The surface this binder must cover poses a mixed problem. Arginines crowd one part of it, glutamates line another, and greasy side chains lie between and beside them. A good partner has to answer each charge with its opposite and still bury enough nonpolar surface. The target is shikimate kinase from Agromyces badenianii, an enzyme of the pathway that leads to the aromatic amino acids. The binder is a 77-residue minibinder built mainly from three helices. Nothing here was tested at the bench: the structures and the effects on binding are all a model's predictions.

Target sequence: MPIVLVGPMGAGKSRVGHRLAESVGAPFIDTDLRIIERYGPIEEIFEREGEEYFRIVEREVVAEALREEAVISLGGGAVLHADTRDDLAGLPVVWLKVSASAVAPRLVGGNRPLLADGGIERWSAILAQRRPVYEAVAKYSIDTSRRSVARIVDDITGHFGGTR

Starting binder sequence: SDDDLDLNAVYDLFQRIIQLVELIAVPDDEDTEEDRERYEEILDELYDELQEVYERYKGNPRFQRAYRGFEYRPFEN

Backbone model:
Amino acid sequence: MPIVLVGPMGAGKSRVGHRLAESVGAPFIDTDLRIIERYGPIEEIFEREGEEYFRIVEREVVAEALREEAVISLGGGAVLHADTRDDLAGLPVVWLKVSASAVAPRLVGGNRPLLADGGIERWSAILAQRRPVYEAVAKYSIDTSRRSVARIVDDITGHFGGTR
Amino acid sequence: SDDDLDLNAVYDLFQRIIQLVELIAVPDDEDTEEDRERYEEILDELYDELQEVYERYKGNPRFQRAYRGFEYRPFEN
């Protein structure tokens, strides 16, 4: 049974995912990297084919990944597909939350206030649209804004029990 | 100019930014203060490069289509 991580970009899905997988003795799968491996850079897919095509490709890769025994990170918009939400039902899904103030330094390097305004506004708007979906699919949520990776992994494994 | 746009270099730049943002998203107890300072310096350099690329190519339709796929894009029209 996979453990699935969802949440916005900047919430720590990759670092938490790698460390969680190591802790439970399972492989880590990043579905965006699988898309990149099979189809090339995501931004190239957008340039050549557009977002609608990307979402089709994303759905296919996610469906394949969710059948594996792994820790699986989904791209921020993957949960918008209804069939993906159906596949997530009954799985241990963790929503990694992060505040706008915590993510701001990550977006623009911390010393570019003018650039941070646009990026934070866009990030916040996307999160507002996706938050009800993350909330609906998740079995557990944890705020990563001010927690170490080690604490986050301990809380997740404690919640789902792993192998005990 | 528009004639010198190298989309492969742009894709590589986006990938490097995404990977570094995800690397530093949450504190790792094993990272030293020097590690964290180095990551922030690299991210600053990548965003400086991104700003130059954006200002140069923001009017190019191919760049804009690629840029729309860059989820963490800091600049808007």

Each mutant below is compared with the incumbent, the best design so far.

## Glu22 to Asp, Asp28 to Glu

What happens when two acids trade sizes, with Glu22 to Asp shortening one in helix 1 and Asp28 to Glu lengthening one in the following loop? Predicted affinity stays about level, and the incumbent is kept. The side chain of Glu22 hydrogen-bonds to the backbone of the target's Gly10, while Asp22 has no lasting contact. Asp28 rests against the target's Arg15, and Glu28 adds salt bridges to Arg15 and Arg19. Perhaps the longer acid's gain offsets the shorter one's loss.

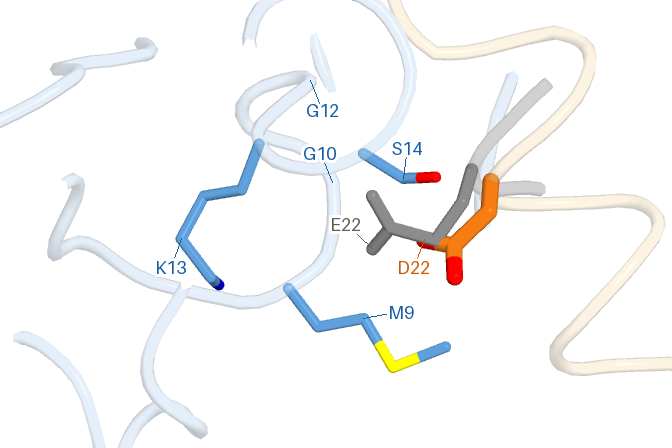
Glu22 to Asp, near target residues Met9, Gly10, Gly12, Lys13 and Ser14, with the old side chain gray, the new one orange and the target blue. Here and below, any dashes link polar atoms that lie close in one sampled model; the discussion ignores those that don't recur across predictions.

## Phe14 to Asn, Leu23 to Gln

Can helix 1 exchange two nonpolar side chains for polar amides, through Phe14 to Asn and Leu23 to Gln? The model predicts a large loss, so the incumbent remains. In the incumbent, Phe14 lies against the target's Glu43, and Leu23 touches Arg15 while its backbone hydrogen-bonds to that same arginine. The mutant has no reliably placed interface to compare. Losing nonpolar surface is a likely cause, but the two mutations can't be separated.

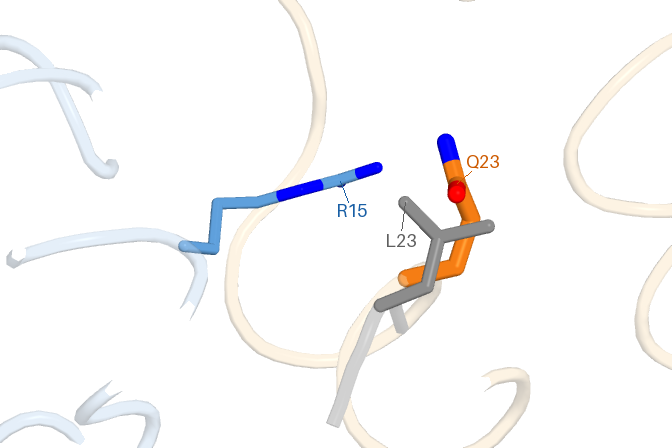
Leu23 to Gln beside the target's Arg15, with the mutant laid onto the earlier design's pose.

## Tyr11 to Asn, Leu43 to Lys

How does the design respond to Tyr11 to Asn in helix 1, which removes an aromatic ring, together with Leu43 to Lys in helix 2, which adds a positive charge? The modelled interaction gets weaker, and the incumbent stands. Tyr11 covers the target's Pro41, Glu43 and Glu44, and Leu43 leans on Arg106. The model again gives no trustworthy placement for the mutant. A lysine facing an arginine would probably be repelled, though the lost ring may matter as much.

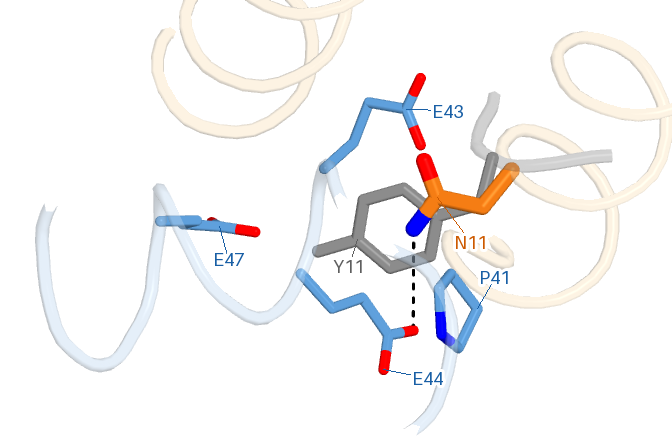
Tyr11 to Asn, with target residues Pro41, Glu43, Glu44 and Glu47.

## Ala25 to Val, Val26 to Gly

In the loop after helix 1, does it matter if bulk moves one position back, with Ala25 to Val and Val26 to Gly? Hardly: predicted affinity is about the same, and the incumbent is retained. Val25 keeps Gly10 of the target and reaches Val103 and Leu107, but loses Ala25's contacts with Arg106, including a backbone hydrogen bond. Gly26 gives up contact with Val149 and a backbone hydrogen bond to Arg15, and its backbone bonds to Arg106 instead. The pose shifts as well, so the near-tie may reflect one set of contacts replacing another.

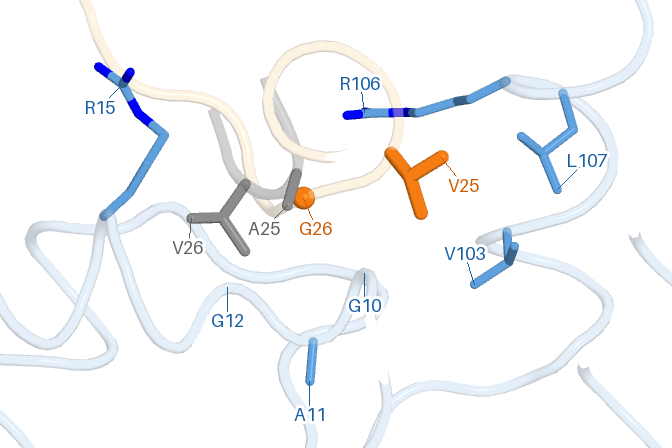
Val26 to Gly and Ala25 to Val, with target residues Gly10, Ala11, Gly12, Arg15, Val103, Arg106 and Leu107.

## Asp31 to Glu, Tyr72 to Leu

What follows from lengthening a loop acid, Asp31 to Glu, while Tyr72 to Leu takes a ring and its hydroxyl out of helix 3? A predicted gain, and this mutant becomes the incumbent. Glu31 keeps the salt bridge that Asp31 makes with the target's Arg15. Tyr72 touches Met9 and Trp123 and hydrogen-bonds to the backbone of Met9; Leu72 only grazes Arg122. The binder also settles into a shifted pose, where Gln15 meets Ile36 and Gln19 meets Leu33. The contacts at the two mutated positions don't account for the improvement.

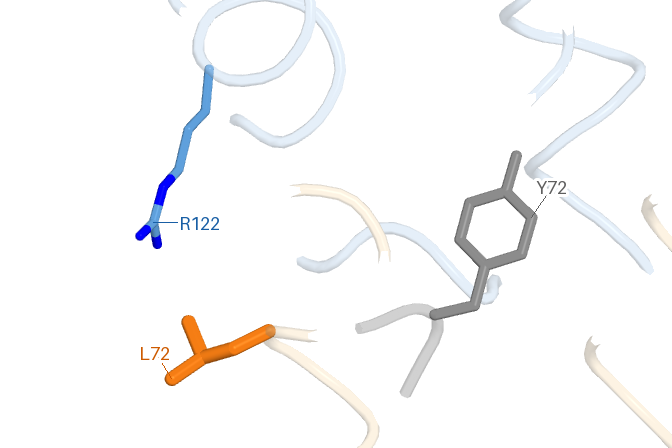
Tyr72 to Leu near the target's Arg122, with the old binder laid onto the new pose.

## Ile24 to Trp, Asp28 to Tyr

Would larger aromatic groups serve better at the end of helix 1 and in the loop beyond it, through Ile24 to Trp and Asp28 to Tyr? Predicted affinity decreases, and the incumbent holds. Asp28 now forms salt bridges with both Arg15 and Arg19 of the target. Tyr28 still touches Arg15, but the salt bridges are gone. Ile24 makes only slight contact with Arg15, and Trp24 finds nothing lasting. The missing negative charge between two arginines is a plausible reason.

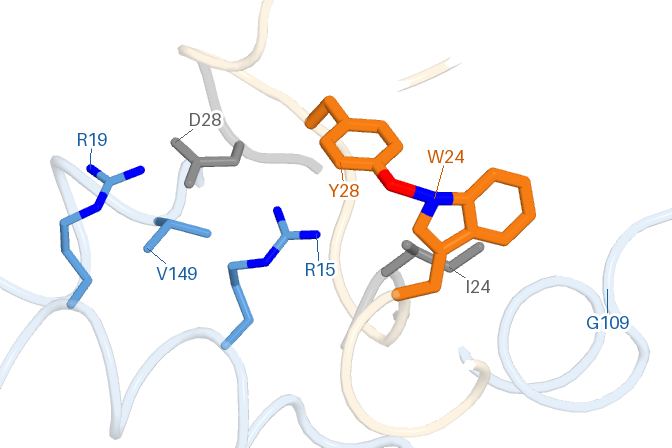
Asp28 to Tyr and Ile24 to Trp, with target residues Arg15, Arg19, Gly109 and Val149.

## Tyr67 to Phe, Pro74 to Met

In helix 3, what do Tyr67 to Phe, which deletes a hydroxyl, and Pro74 to Met, which installs a long flexible side chain, do together? The modelled interaction gets stronger, and the mutant takes over as the incumbent. Tyr67 hydrogen-bonds to the target's Arg112; Phe67 gives that up and rests on Leu114. Pro74 touches Met9, Leu114 and Leu115, whereas Met74 meets Leu107. Elsewhere, Leu7 regains Glu47 and Val21 reaches Met9. Nonpolar side chains suit these leucines, which may help, but the gain belongs to the pair.

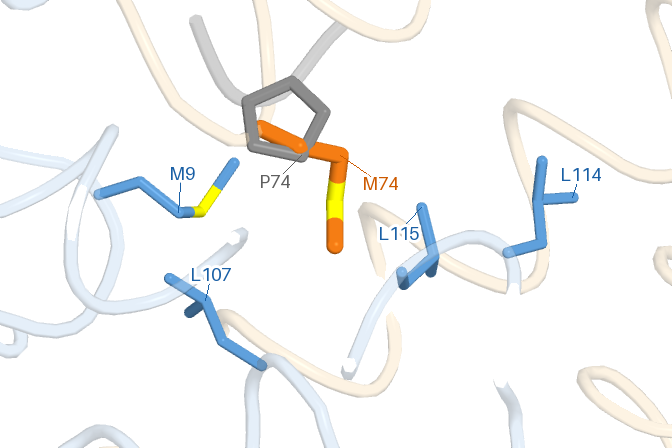
Pro74 to Met, with target residues Met9, Leu107, Leu114 and Leu115.

## Tyr57 to Phe, Phe75 to Tyr

If one hydroxyl leaves helix 2 by Tyr57 to Phe and another enters helix 3 by Phe75 to Tyr, does the balance change? The model sees no real difference, and the incumbent stays. Residue 57 has no steady contact with the target in either form. Tyr75 keeps all of Phe75's neighbors, Leu107, Leu115, Gly119 and Arg122, and its side chain adds a hydrogen bond to the backbone of Leu107. That bond brings no visible benefit, perhaps because the ring already supplies most of what this position offers.

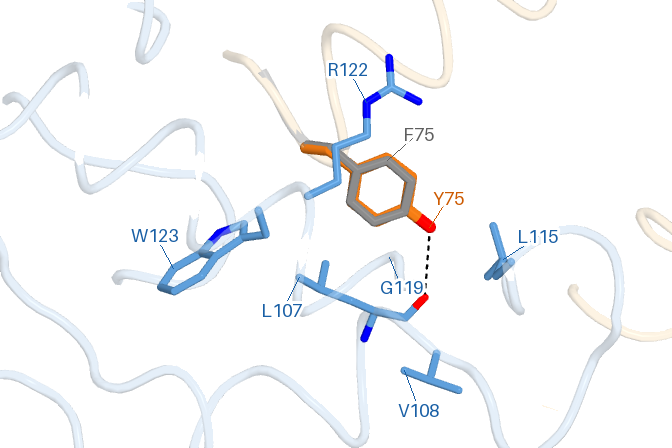
Phe75 to Tyr, with target residues Leu107, Val108, Leu115, Gly119, Arg122 and Trp123.

## Arg65 to Ser, Phe75 to Trp

Now helix 3 loses a long cation through Arg65 to Ser and gains a bigger ring through Phe75 to Trp; how does it fare? There is a predicted loss, and the incumbent survives. Arg65 touches the target's Glu47, forms a salt bridge with it and hydrogen-bonds to its backbone. Ser65 keeps only the touch. Trp75 reaches Trp123 but leaves Leu107 and Gly119. The lost charge pairing with Glu47 probably hurts, though the larger ring could share the blame.

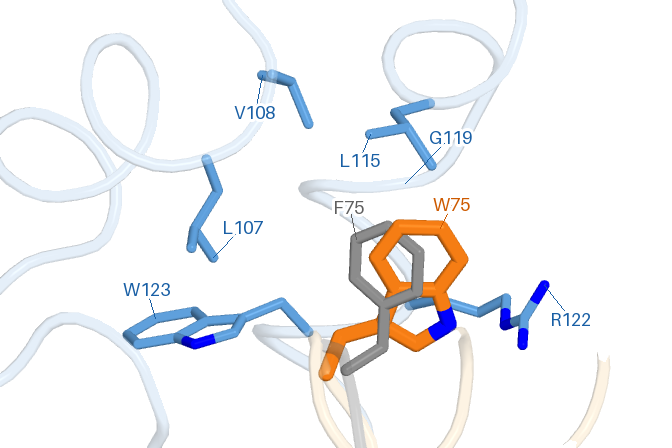
Phe75 to Trp, with target residues Leu107, Val108, Leu115, Gly119, Arg122 and Trp123.

## Glu71 to Ala, Phe75 to Tyr

Can helix 3 spare an acid, with Glu71 to Ala, when Phe75 to Tyr comes along? By the model's reckoning it can: predicted affinity is roughly unchanged, and the incumbent is kept. Glu71 forms a salt bridge with the target's Arg122, which Ala71 merely brushes. Tyr75 again hydrogen-bonds to the backbone of Leu107, this time losing Leu115. The binder's Glu76 still pairs with Arg122, which may be why one acid fewer costs so little.

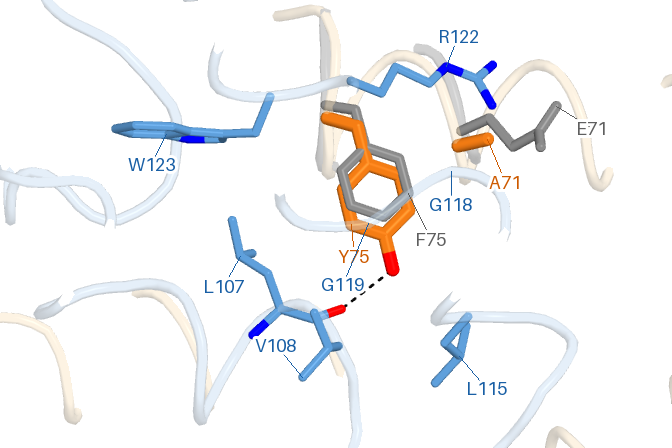
Phe75 to Tyr and Glu71 to Ala, with target residues Leu107, Val108, Leu115, Gly118, Gly119, Arg122 and Trp123.

## Arg62 to Lys, Glu76 to Leu

Helix 3 next keeps one charge in a different shape, Arg62 to Lys, and loses another, Glu76 to Leu. What does that do? The modelled interaction gets weaker, leaving the incumbent in place. Arg62 touches and salt-bridges the target's Glu47, while Lys62 makes no steady contact. Leu76 stays against Ile126 and keeps the backbone hydrogen bond to Arg130, but Glu76's salt bridge with Arg122 disappears. Fewer opposite-charge pairs is the likeliest explanation.

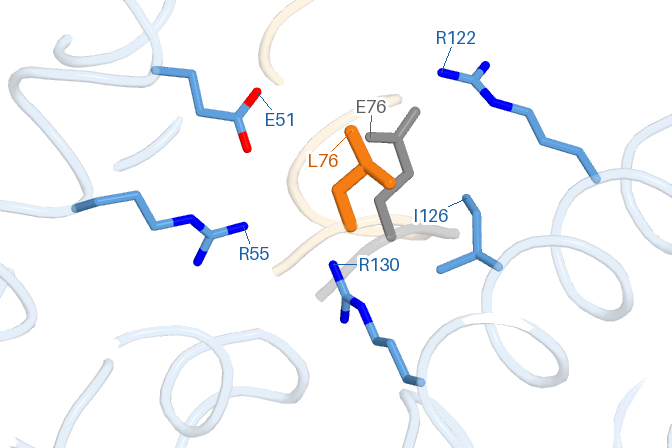
Glu76 to Leu, with target residues Glu51, Arg55, Arg122, Ile126 and Arg130.

## Phe75 to Leu, Glu76 to Ala

What if two neighbors near the end of helix 3 shrink at once, through Phe75 to Leu and Glu76 to Ala? Predicted affinity falls, and the incumbent stays. Leu75 keeps Gly119 and Arg122 of the target but loses Leu107 and Leu115. Ala76 retains Ile126 and the backbone bond to Arg130, without the salt bridge to Arg122. The smaller nonpolar surface and the missing charge may both contribute.

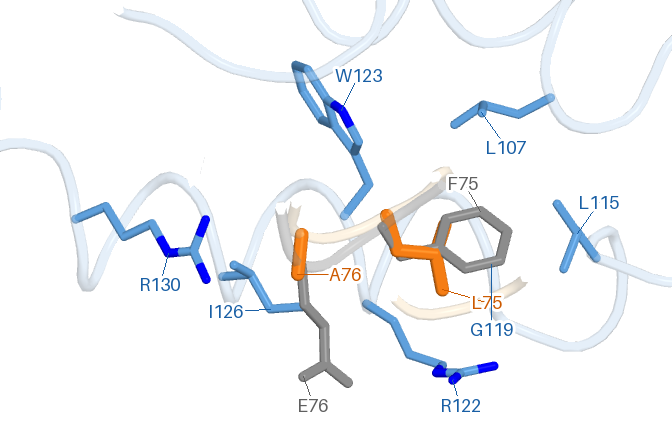
Phe75 to Leu and Glu76 to Ala, with target residues Leu107, Leu115, Gly119, Arg122, Trp123, Ile126 and Arg130.

## Tyr11 to Lys, Gln15 to Leu

Since the target is rich in glutamates here, does helix 1 benefit from a cation, Tyr11 to Lys, beside a greasier Gln15 to Leu? The model predicts a large loss, and the incumbent is unchanged. Lys11 does form salt bridges with Glu44 and Glu47, but contact with Pro41 and Glu43 is lost. Residue 15 makes only faint contact either way. The new charge pairs apparently don't make up for the tyrosine's broad aromatic surface.

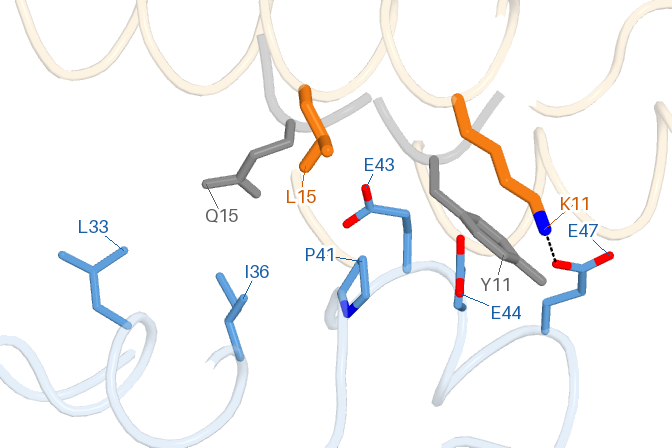
Tyr11 to Lys and Gln15 to Leu, with target residues Leu33, Ile36, Pro41, Glu43, Glu44 and Glu47.

## Asp28 to Asn, Met74 to Pro

How much rides on a single charge in the loop, removed by Asp28 to Asn, and on the side chain in helix 3 that Met74 to Pro returns to its starting identity? A great deal, as a pair: there is a large predicted loss, and the incumbent remains. Asn28 still touches the target's Arg15 but loses the salt bridge to Arg19. Pro74 meets Met9 instead of Leu107. The neutral amide can't replace the acid's charge, a probable part of the cause.

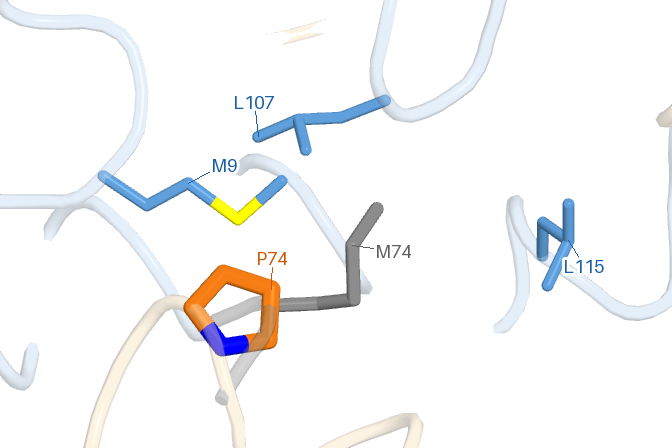
Met74 to Pro, with target residues Met9, Leu107 and Leu115.

## Leu43 to Asp, Leu72 to Arg

Could charge replace grease in two helices, with Leu43 to Asp in helix 2 and Leu72 to Arg in helix 3? The modelled interaction weakens, and the incumbent is kept. Both newcomers find partners on the target: Asp43 pairs with Arg112, and Arg72 with Glu51. Yet Arg72 keeps Phe46 and loses the contact Leu72 has with Arg55. Less nonpolar contact may outweigh the added pairs, though the model doesn't show which mutation costs more.

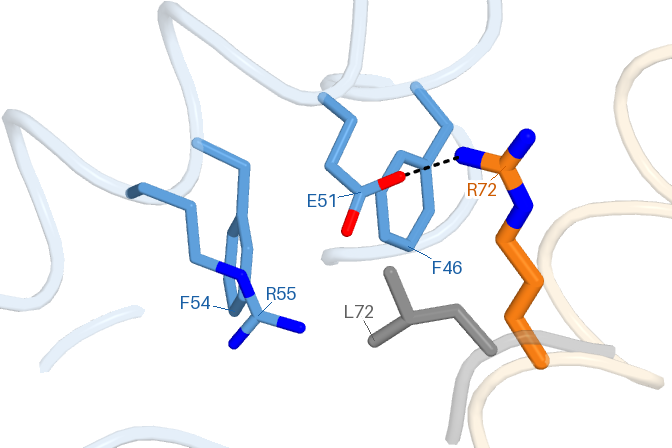
Leu72 to Arg, with target residues Phe46, Glu51, Phe54 and Arg55.

## What this target wants from a binder

The best design carries four mutations, Asp31 to Glu, Tyr67 to Phe, Tyr72 to Leu and Pro74 to Met, and shows a large predicted gain over the start.

Final binder sequence: SDDDLDLNAVYDLFQRIIQLVELIAVPDDEETEEDRERYEEILDELYDELQEVYERYKGNPRFQRAFRGFELRMFEN

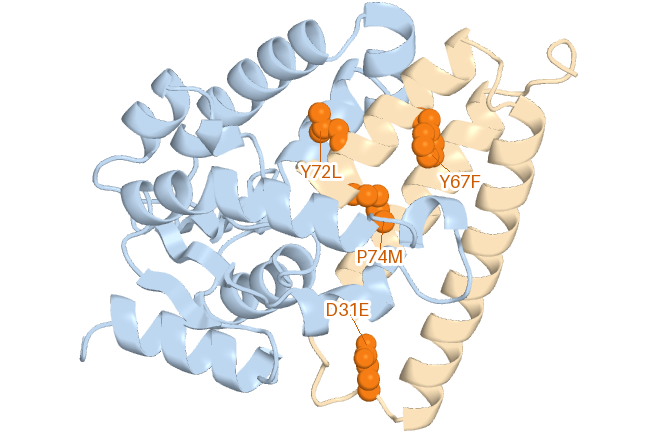
The whole final complex, with the target pale blue, the binder pale orange and the side chains that differ from the start as orange spheres.

The predictions favor matching each part of the site with its own chemistry. Facing the target's Arg15 and Arg19, binder positions 28 and 31 call for acids. Aspartate and glutamate both appear workable there, while neutral replacements at 28 come with losses. Facing Glu47, arginines at 62 and 65 look valuable, and lysine at 62 is a doubtful substitute. Glu76 seems worth keeping for Arg122, while Glu71 looks more expendable.

Nonpolar and aromatic contacts matter just as much. Position 11 favors tyrosine over asparagine or lysine, and position 75 favors phenylalanine or tyrosine over leucine or tryptophan. Leucine at 72, phenylalanine at 67 and methionine at 74 belong to the best design, and Phe14 and Leu23 are safer left nonpolar. At 43, leucine looks preferable to a charge of either sign.

What to avoid is trading broad nonpolar contact for a lone salt bridge, or removing an acid that faces arginines. Because every mutant changes two positions, these remain leanings about each residue, not isolated effects.